Reading a nanobody interface on a BolA family protein

The target is a BolA family transcriptional regulator from Buchnera aphidicola: MIIKKIKDILTSVLNVQIIKVFNQSKKHKLSSNYSHIKIVVVSDDFVNYNLLKRHKKIYHLLSECITQYKIHGIALHTYTIYEWKSKINKNLFSPKCIK

The binder is a nanobody (VHH), starting from this sequence: QVQLVESGGGLVQPGGSLRLSCAASGSISSIFTMGWYRQAPGEQRESVASMNAVGRTIYADSVKGRFTISRDNAKNTVALQMNSLKPEDTAVYYCHASIRVDDNYDPYWGQGTQVTVSS

The two are predicted to dock like this:
Amino acid sequence: MIIKKIKDILTSVLNVQIIKVFNQSKKHKLSSNYSHIKIVVVSDDFVNYNLLKRHKKIYHLLSECITQYKIHGIALHTYTIYEWKSKINKNLFSPKCIK
Amino acid sequence: QVQLVESGGGLVQPGGSLRLSCAASGSISSIFTMGWYRQAPGEQRESVASMNAVGRTIYADSVKGRFTISRDNAKNTVALQMNSLKPEDTAVYYCHASIRVDDNYDPYWGQGTQVTVSS
């Protein structure tokens, strides 16, 4: 399945702490094989990488998958552990004191 | 239900060696990344070393060449061999693992083990 394949590719090449992949494709518009995918990756491989460099790396890693499954759009959300804690889940480093 | 338990910390002289070990236990279906973070007093927790399920390693620049990470996937353990220790390596060292629950990998942390390098 496309979601599992994307996760397998990324987790084999990156040291991932969190990964979430969503298939957001809709067929109601076209009969084409277009797919829309949302990817959230948290990895300290991204330390010292700006957003452009992170996205270039992900697109390179997924290039065969994009061609094979005719993925039309990818929404990439990439974070280091520090960025993730400060933006979305502040309890990554302080477990169980949460209300 | 999942627990990470570190061991092997202690007091050592500069230039000395320590080996940290961490075991993951509980209802574990799969573990992807295992690694080590450290935190000195008044500082942010920082990545030290990690290894993914296929053996790819990452080291912080400050420990490269001195520290070696290893995993035993059959026992769900990760170890950190720390050689040529320096006073600046003094910190609490935390085991980390990305453990699959349902369709997502989520982070889990150990309680930490103190490493003190003092002359």

The site runs from a target helix bearing Lys7 to Val13, through a loop at Leu14 to Val16, into a strand from Gln17 to Phe22. Nearby helices contribute Asp44, Asp45, Ile81, Tyr82 and Lys85. Numbering is sequential along each chain, without an antibody scheme.

All structures and outcomes here are computed predictions, untested by experiment. Each variant is compared with the parent, meaning the best design so far.

Q: Can T33E, in CDR1, be regarded as beneficial for engaging the target?

A: No, it is predicted to be strongly detrimental. The binder's Thr33 rests against target Asn15 and hydrogen-bonds to the backbone of Val16. With glutamate, the complex cannot be placed reliably, so its contacts are unknown. A longer, charged side chain may not fit so close to the loop. Thr33 stays.

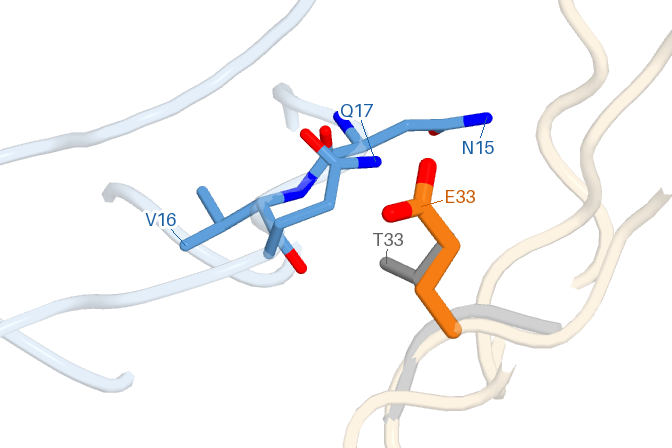
T33E laid onto the parent's pose near target Asn15, Val16 and Gln17, with the old side chain gray, the new one orange and target residues blue. Throughout, dashed lines are the polar contacts of just the one model drawn; the text goes by what most predictions agree on, which may be fewer bonds.

Q: How should the CDR1 variant F32N rank against the parent?

A: Above it in predicted binding. Phe32 lies against target Thr11 and Val16, while asparagine keeps only Thr11. Elsewhere, binder Tyr105 gains a backbone-to-backbone hydrogen bond with target Ile19, and binder Ser50 loses its backbone bond to Asn15. This spot may suit a polar side chain better than an aromatic ring. F32N is carried forward.

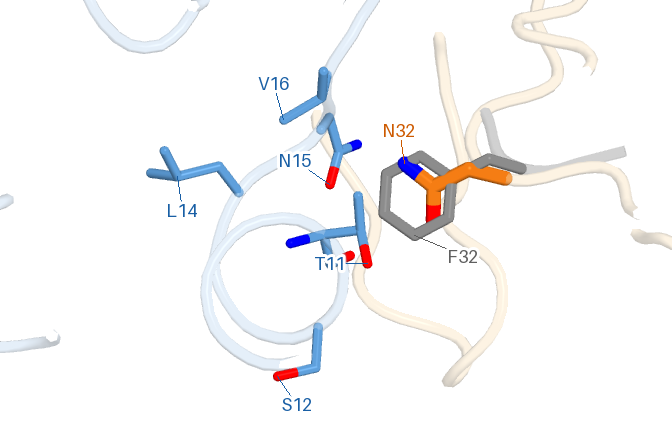
F32N beside target Thr11, Ser12, Leu14, Asn15 and Val16.

Q: What is the verdict on S98G in CDR3: tighter, looser or the same?

A: Looser, in the model. Ser98 hydrogen-bonds to the backbone of target Val16 and Gln17 and sits against Gln17. Glycine has no hydroxyl to offer and only grazes Gln17. A new bond from binder Asn32 to the Val16 backbone apparently cannot compensate, and serine stays.

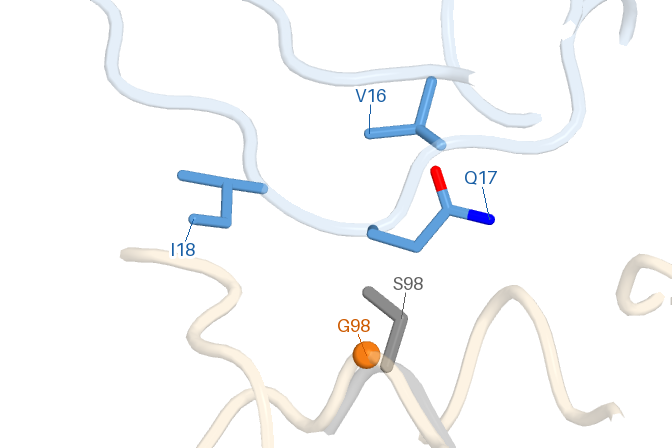
S98G beside target Val16, Gln17 and Ile18.

Q: True or false: the CDR3 variant D103E binds less tightly than the parent.

A: False; predicted binding is roughly equal. Both residues hydrogen-bond to target Lys7 through their own backbone, which probably explains why lengthening the acidic side chain matters little. The parent keeps Asp103.

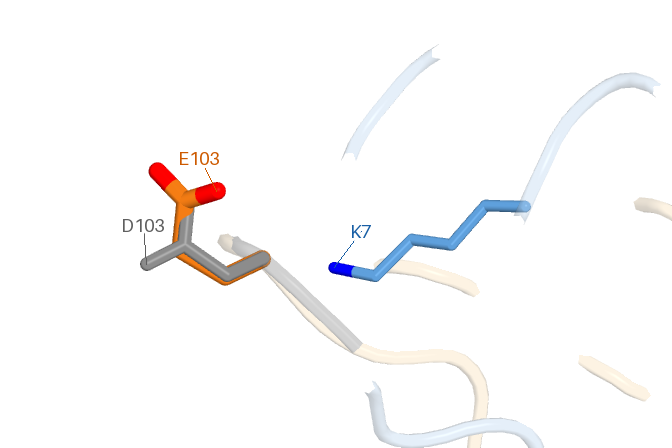
D103E beside target Lys7.

Q: Should I expect R56N, in CDR2, to boost binding?

A: No, expect a decline. Arg56 hydrogen-bonds to target Asn15 and the Val13 backbone, and forms a salt bridge with Asp45. Asparagine keeps those hydrogen bonds but offers Asp45 only a neutral one. Other contacts shift too, with the binder's framework losing links to target Asp44 and Tyr82. The missing charge is a plausible cause, and arginine stays.

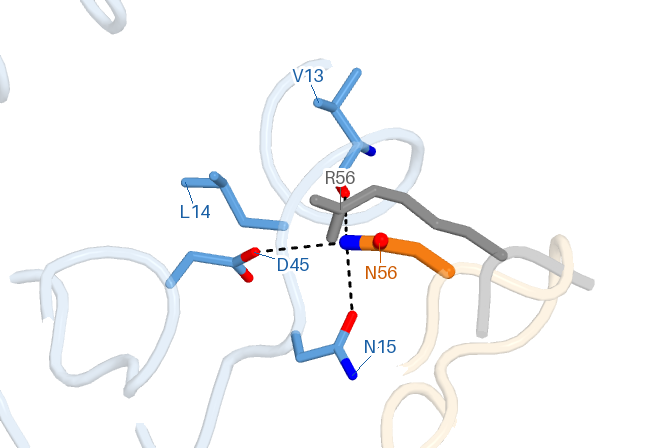
R56N beside target Val13, Leu14, Asn15 and Asp45.

Q: Can V54Y, in CDR2, be counted as beneficial?

A: No, it is predicted to be inconsequential. Val54 leans on target Ser12, and the larger tyrosine also reaches Thr11. There seems to be room for a ring along this helix, but little reward for it. Valine is retained.

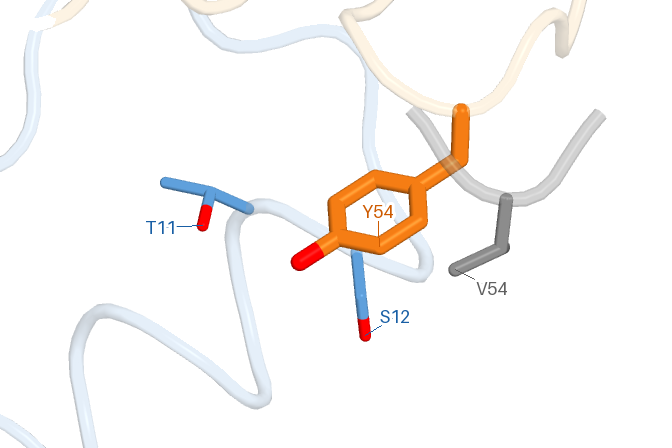
V54Y beside target Thr11 and Ser12.

Q: Where should the CDR3 variant P107E rank relative to the parent?

A: Above it, by prediction. Glutamate preserves proline's contact with target Ile18 and adds a salt bridge to Lys85. Binder Asn32 and Asn104 also gain hydrogen bonds to the backbone of target Val16 and Val21, respectively. Either the charge or release from proline's rigid ring could be responsible. This variant becomes the parent.

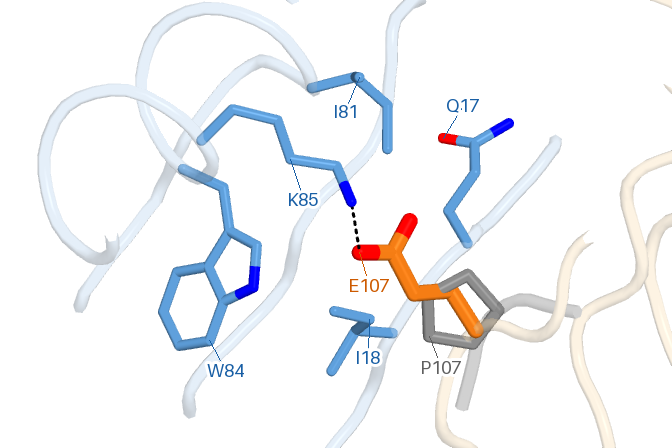
P107E among target Gln17, Ile18, Ile81, Trp84 and Lys85.

Q: Does E107A, at the same position, make binding tighter, looser or the same?

A: Tighter, as modelled. Alanine still touches target Ile18 but gives up the Lys85 salt bridge. Binder Arg56 settles against target Val13, while binder Asn32 loses its bond to Val16. The salt bridge is therefore dispensable. Since both replacements outrank proline, a less constrained backbone may be the shared benefit, with a small nonpolar side chain better suited to Ile18. Ala107 is carried forward.

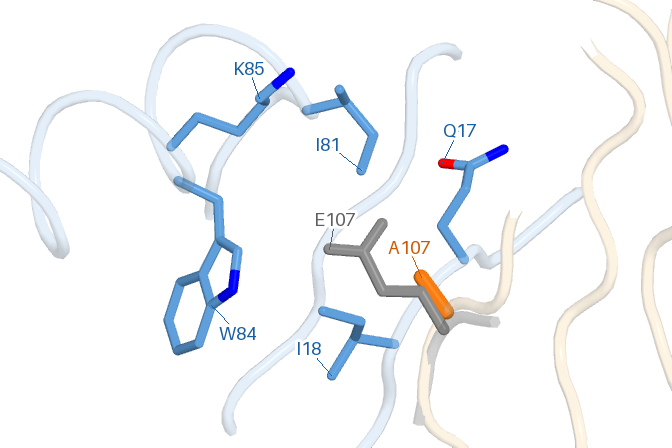
E107A among target Gln17, Ile18, Ile81, Trp84 and Lys85.

Q: True or false: R56Q, in CDR2, binds less tightly than the parent.

A: True, it is predicted to bind far less tightly. Glutamine still touches target Val13 and bonds to Asn15 through its backbone, but arginine's other hydrogen bonds and the Asp45 salt bridge disappear. Nearby binder Asn52 loses bonds to target Thr11 and Ser12, and its side-chain bond to Asn15. This wider disruption may explain why glutamine fares worse than the equally neutral asparagine. Arg56 remains.

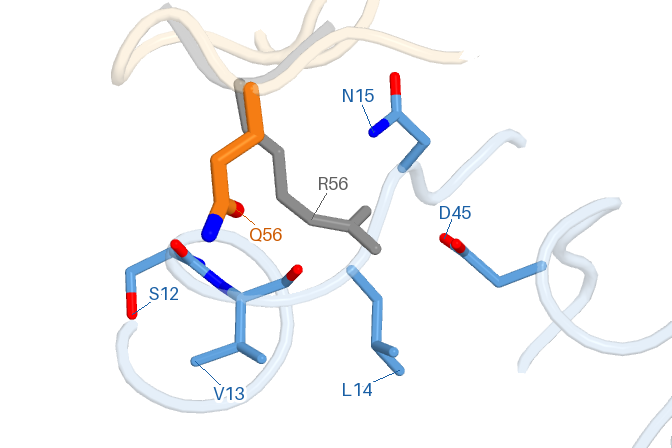
R56Q beside target Ser12, Val13, Leu14, Asn15 and Asp45.

Q: Should I expect a boost from I58A in CDR2?

A: No, expect essentially no change. Ile58 rests against target Asn15, which alanine hardly reaches, and binder Arg56 loses its snug contact with Val13. Nonpolar bulk beside the polar Asn15 seems to contribute little. The parent keeps isoleucine.

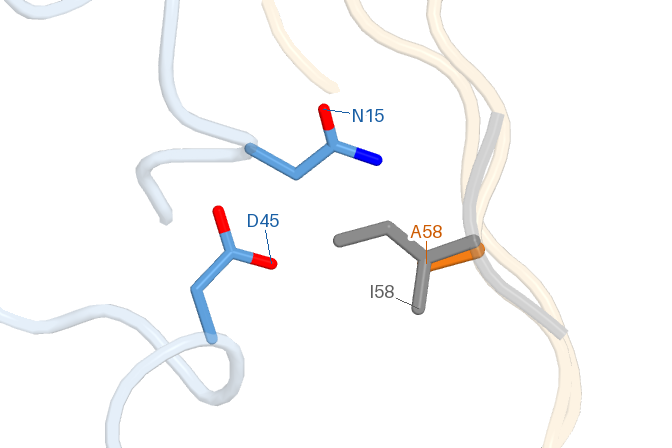
I58A beside target Asn15 and Asp45.

Q: Can S50T, in CDR2, be regarded as helpful?

A: No, its predicted effect is negligible. Threonine retains a hydroxyl and, like serine, hydrogen-bonds to target Asn15. It adds a backbone bond there, while binder Tyr37 loses close contact with target Asp44. Either small hydroxyl residue appears to serve, and Ser50 stays.

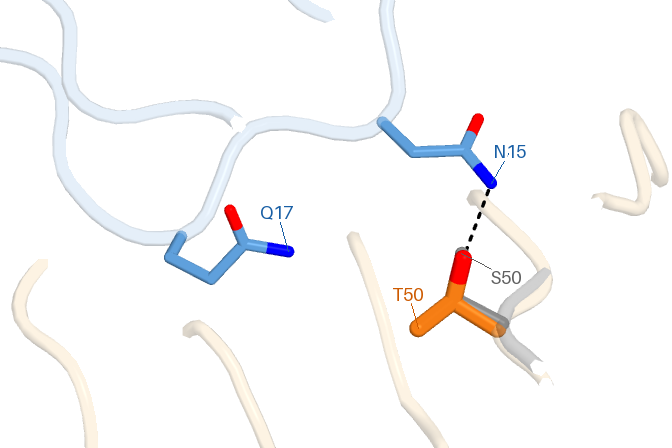
S50T beside target Asn15 and Gln17.

Q: How should the CDR2 variant R56Y be ranked against the parent?

A: Far below it in predicted binding. Tyrosine merely brushes target Ser12 and Asn15, reproducing neither arginine's hydrogen bonds nor its salt bridge to Asp45. Binder Asn52 and Val54 also lose their hold on Ser12. A rigid, neutral ring seems a poor substitute for a flexible, positive hydrogen-bond donor, so arginine is kept.

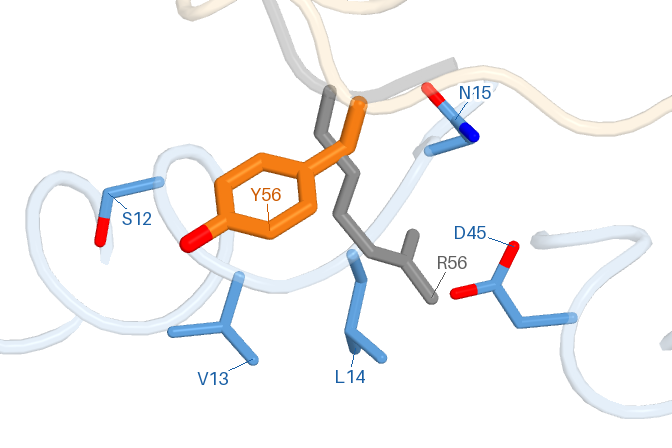
R56Y beside target Ser12, Val13, Leu14, Asn15 and Asp45.

Q: What is the verdict on N32K in CDR1: tighter, looser or the same?

A: Tighter, according to the prediction. Lysine keeps asparagine's contact with target Thr11 and adds a salt bridge to Asp8. Its long chain can plausibly lie along the helix while delivering a positive charge to the acid. Lys32 joins the parent.

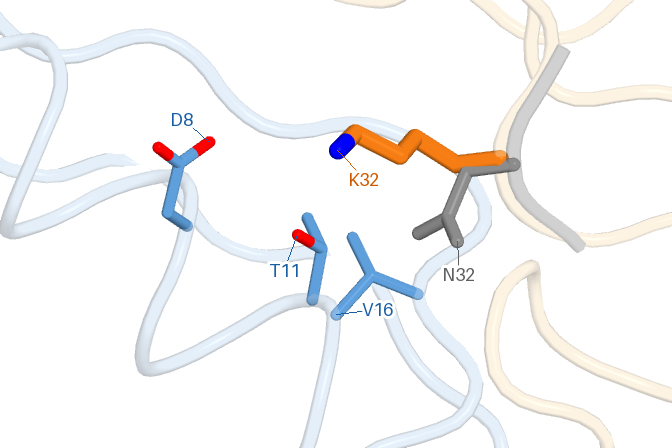
N32K beside target Asp8, Thr11 and Val16.

Q: True or false: the CDR3 variant H96N binds less tightly than the parent.

A: False; computed binding is about equal. His96 lies against target Gln17, while the smaller asparagine makes only glancing contact. The ring apparently adds little here. Histidine is retained.

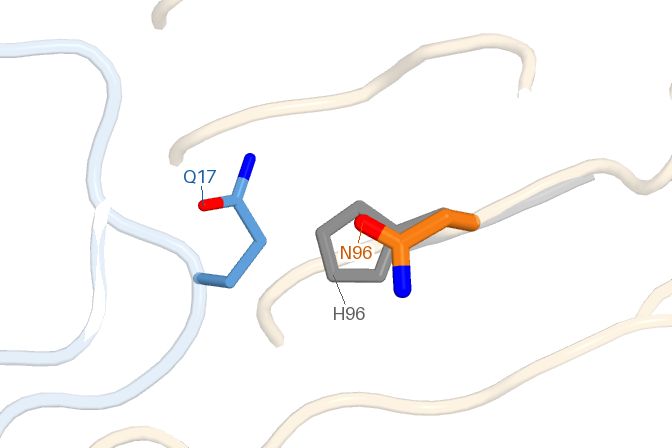
H96N beside target Gln17.

Q: Should I expect Y105S, in CDR3, to improve binding?

A: No, expect a steep decline. Tyr105 lies against target Ile19, and their backbones share a hydrogen bond. The serine variant yields no trustworthy arrangement of the complex. Serine could in principle make the same backbone bond, so the ring is probably what holds this stretch against the strand. Tyr105 stays.

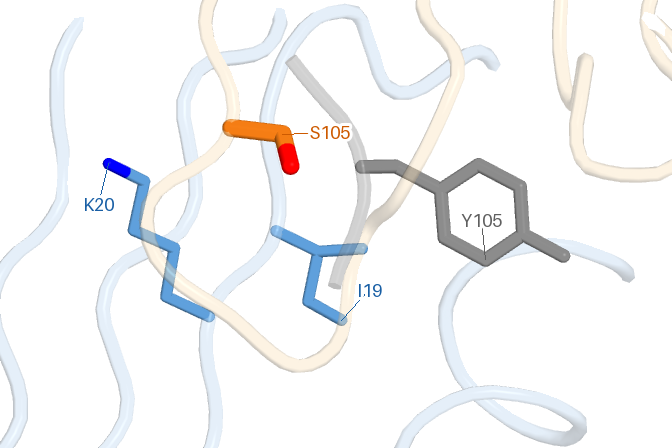
Y105S laid onto the parent's pose near target Ile19 and Lys20.

Q: Can N104Q, in CDR3, be regarded as beneficial?

A: No, it makes little predicted difference. Both amides touch target Lys20 and hydrogen-bond to the Val21 backbone. The longer glutamine also bonds to Lys7, but binder Ser98 loses its bond to Val16, which may offset the gain. Asn104 is kept.

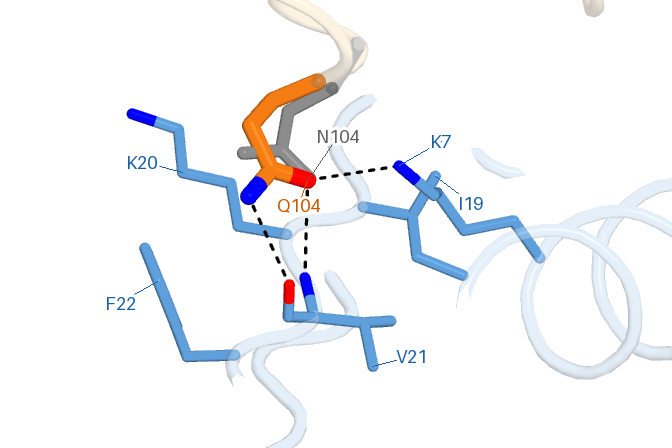
N104Q among target Lys7, Ile19, Lys20, Val21 and Phe22.

The best design overall carries F32K and P107A, has a confidently modelled interface, and is predicted to bind far better than the start: QVQLVESGGGLVQPGGSLRLSCAASGSISSIKTMGWYRQAPGEQRESVASMNAVGRTIYADSVKGRFTISRDNAKNTVALQMNSLKPEDTAVYYCHASIRVDDNYDAYWGQGTQVTVSS

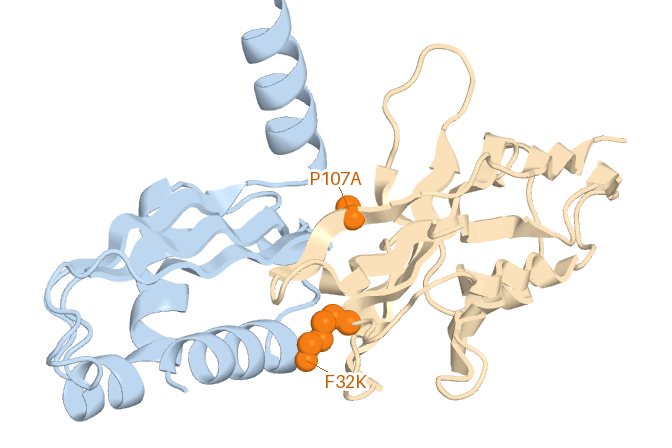
The whole final complex, with the target pale blue, the binder pale orange and the side chains that differ from the start as orange spheres.

What, then, does this target want? Around its Asn15 loop, the predictions favor precise polar contacts. Binder Arg56 supplies hydrogen bonds and a positive charge for target Asp45, while the small hydroxyl residues Thr33 and Ser98 reach the target's backbone. Serine or threonine serves at binder position 50. Binder Asn52 also belongs to this network, though it is never varied.

On either side of that loop, the predictions favor binder Lys32 facing target Asp8, the aromatic Tyr105 against Ile19, and a small Ala107 beside Ile18. Binder positions 54, 58, 96, 103 and 104 tolerate the replacements tried, without gain. The models argue against glutamate at 33, neutral substitutes at 56, glycine at 98 and serine at 105. They also discourage keeping phenylalanine at 32 or proline at 107, and give no reason to pursue target Lys85 with an acid at 107.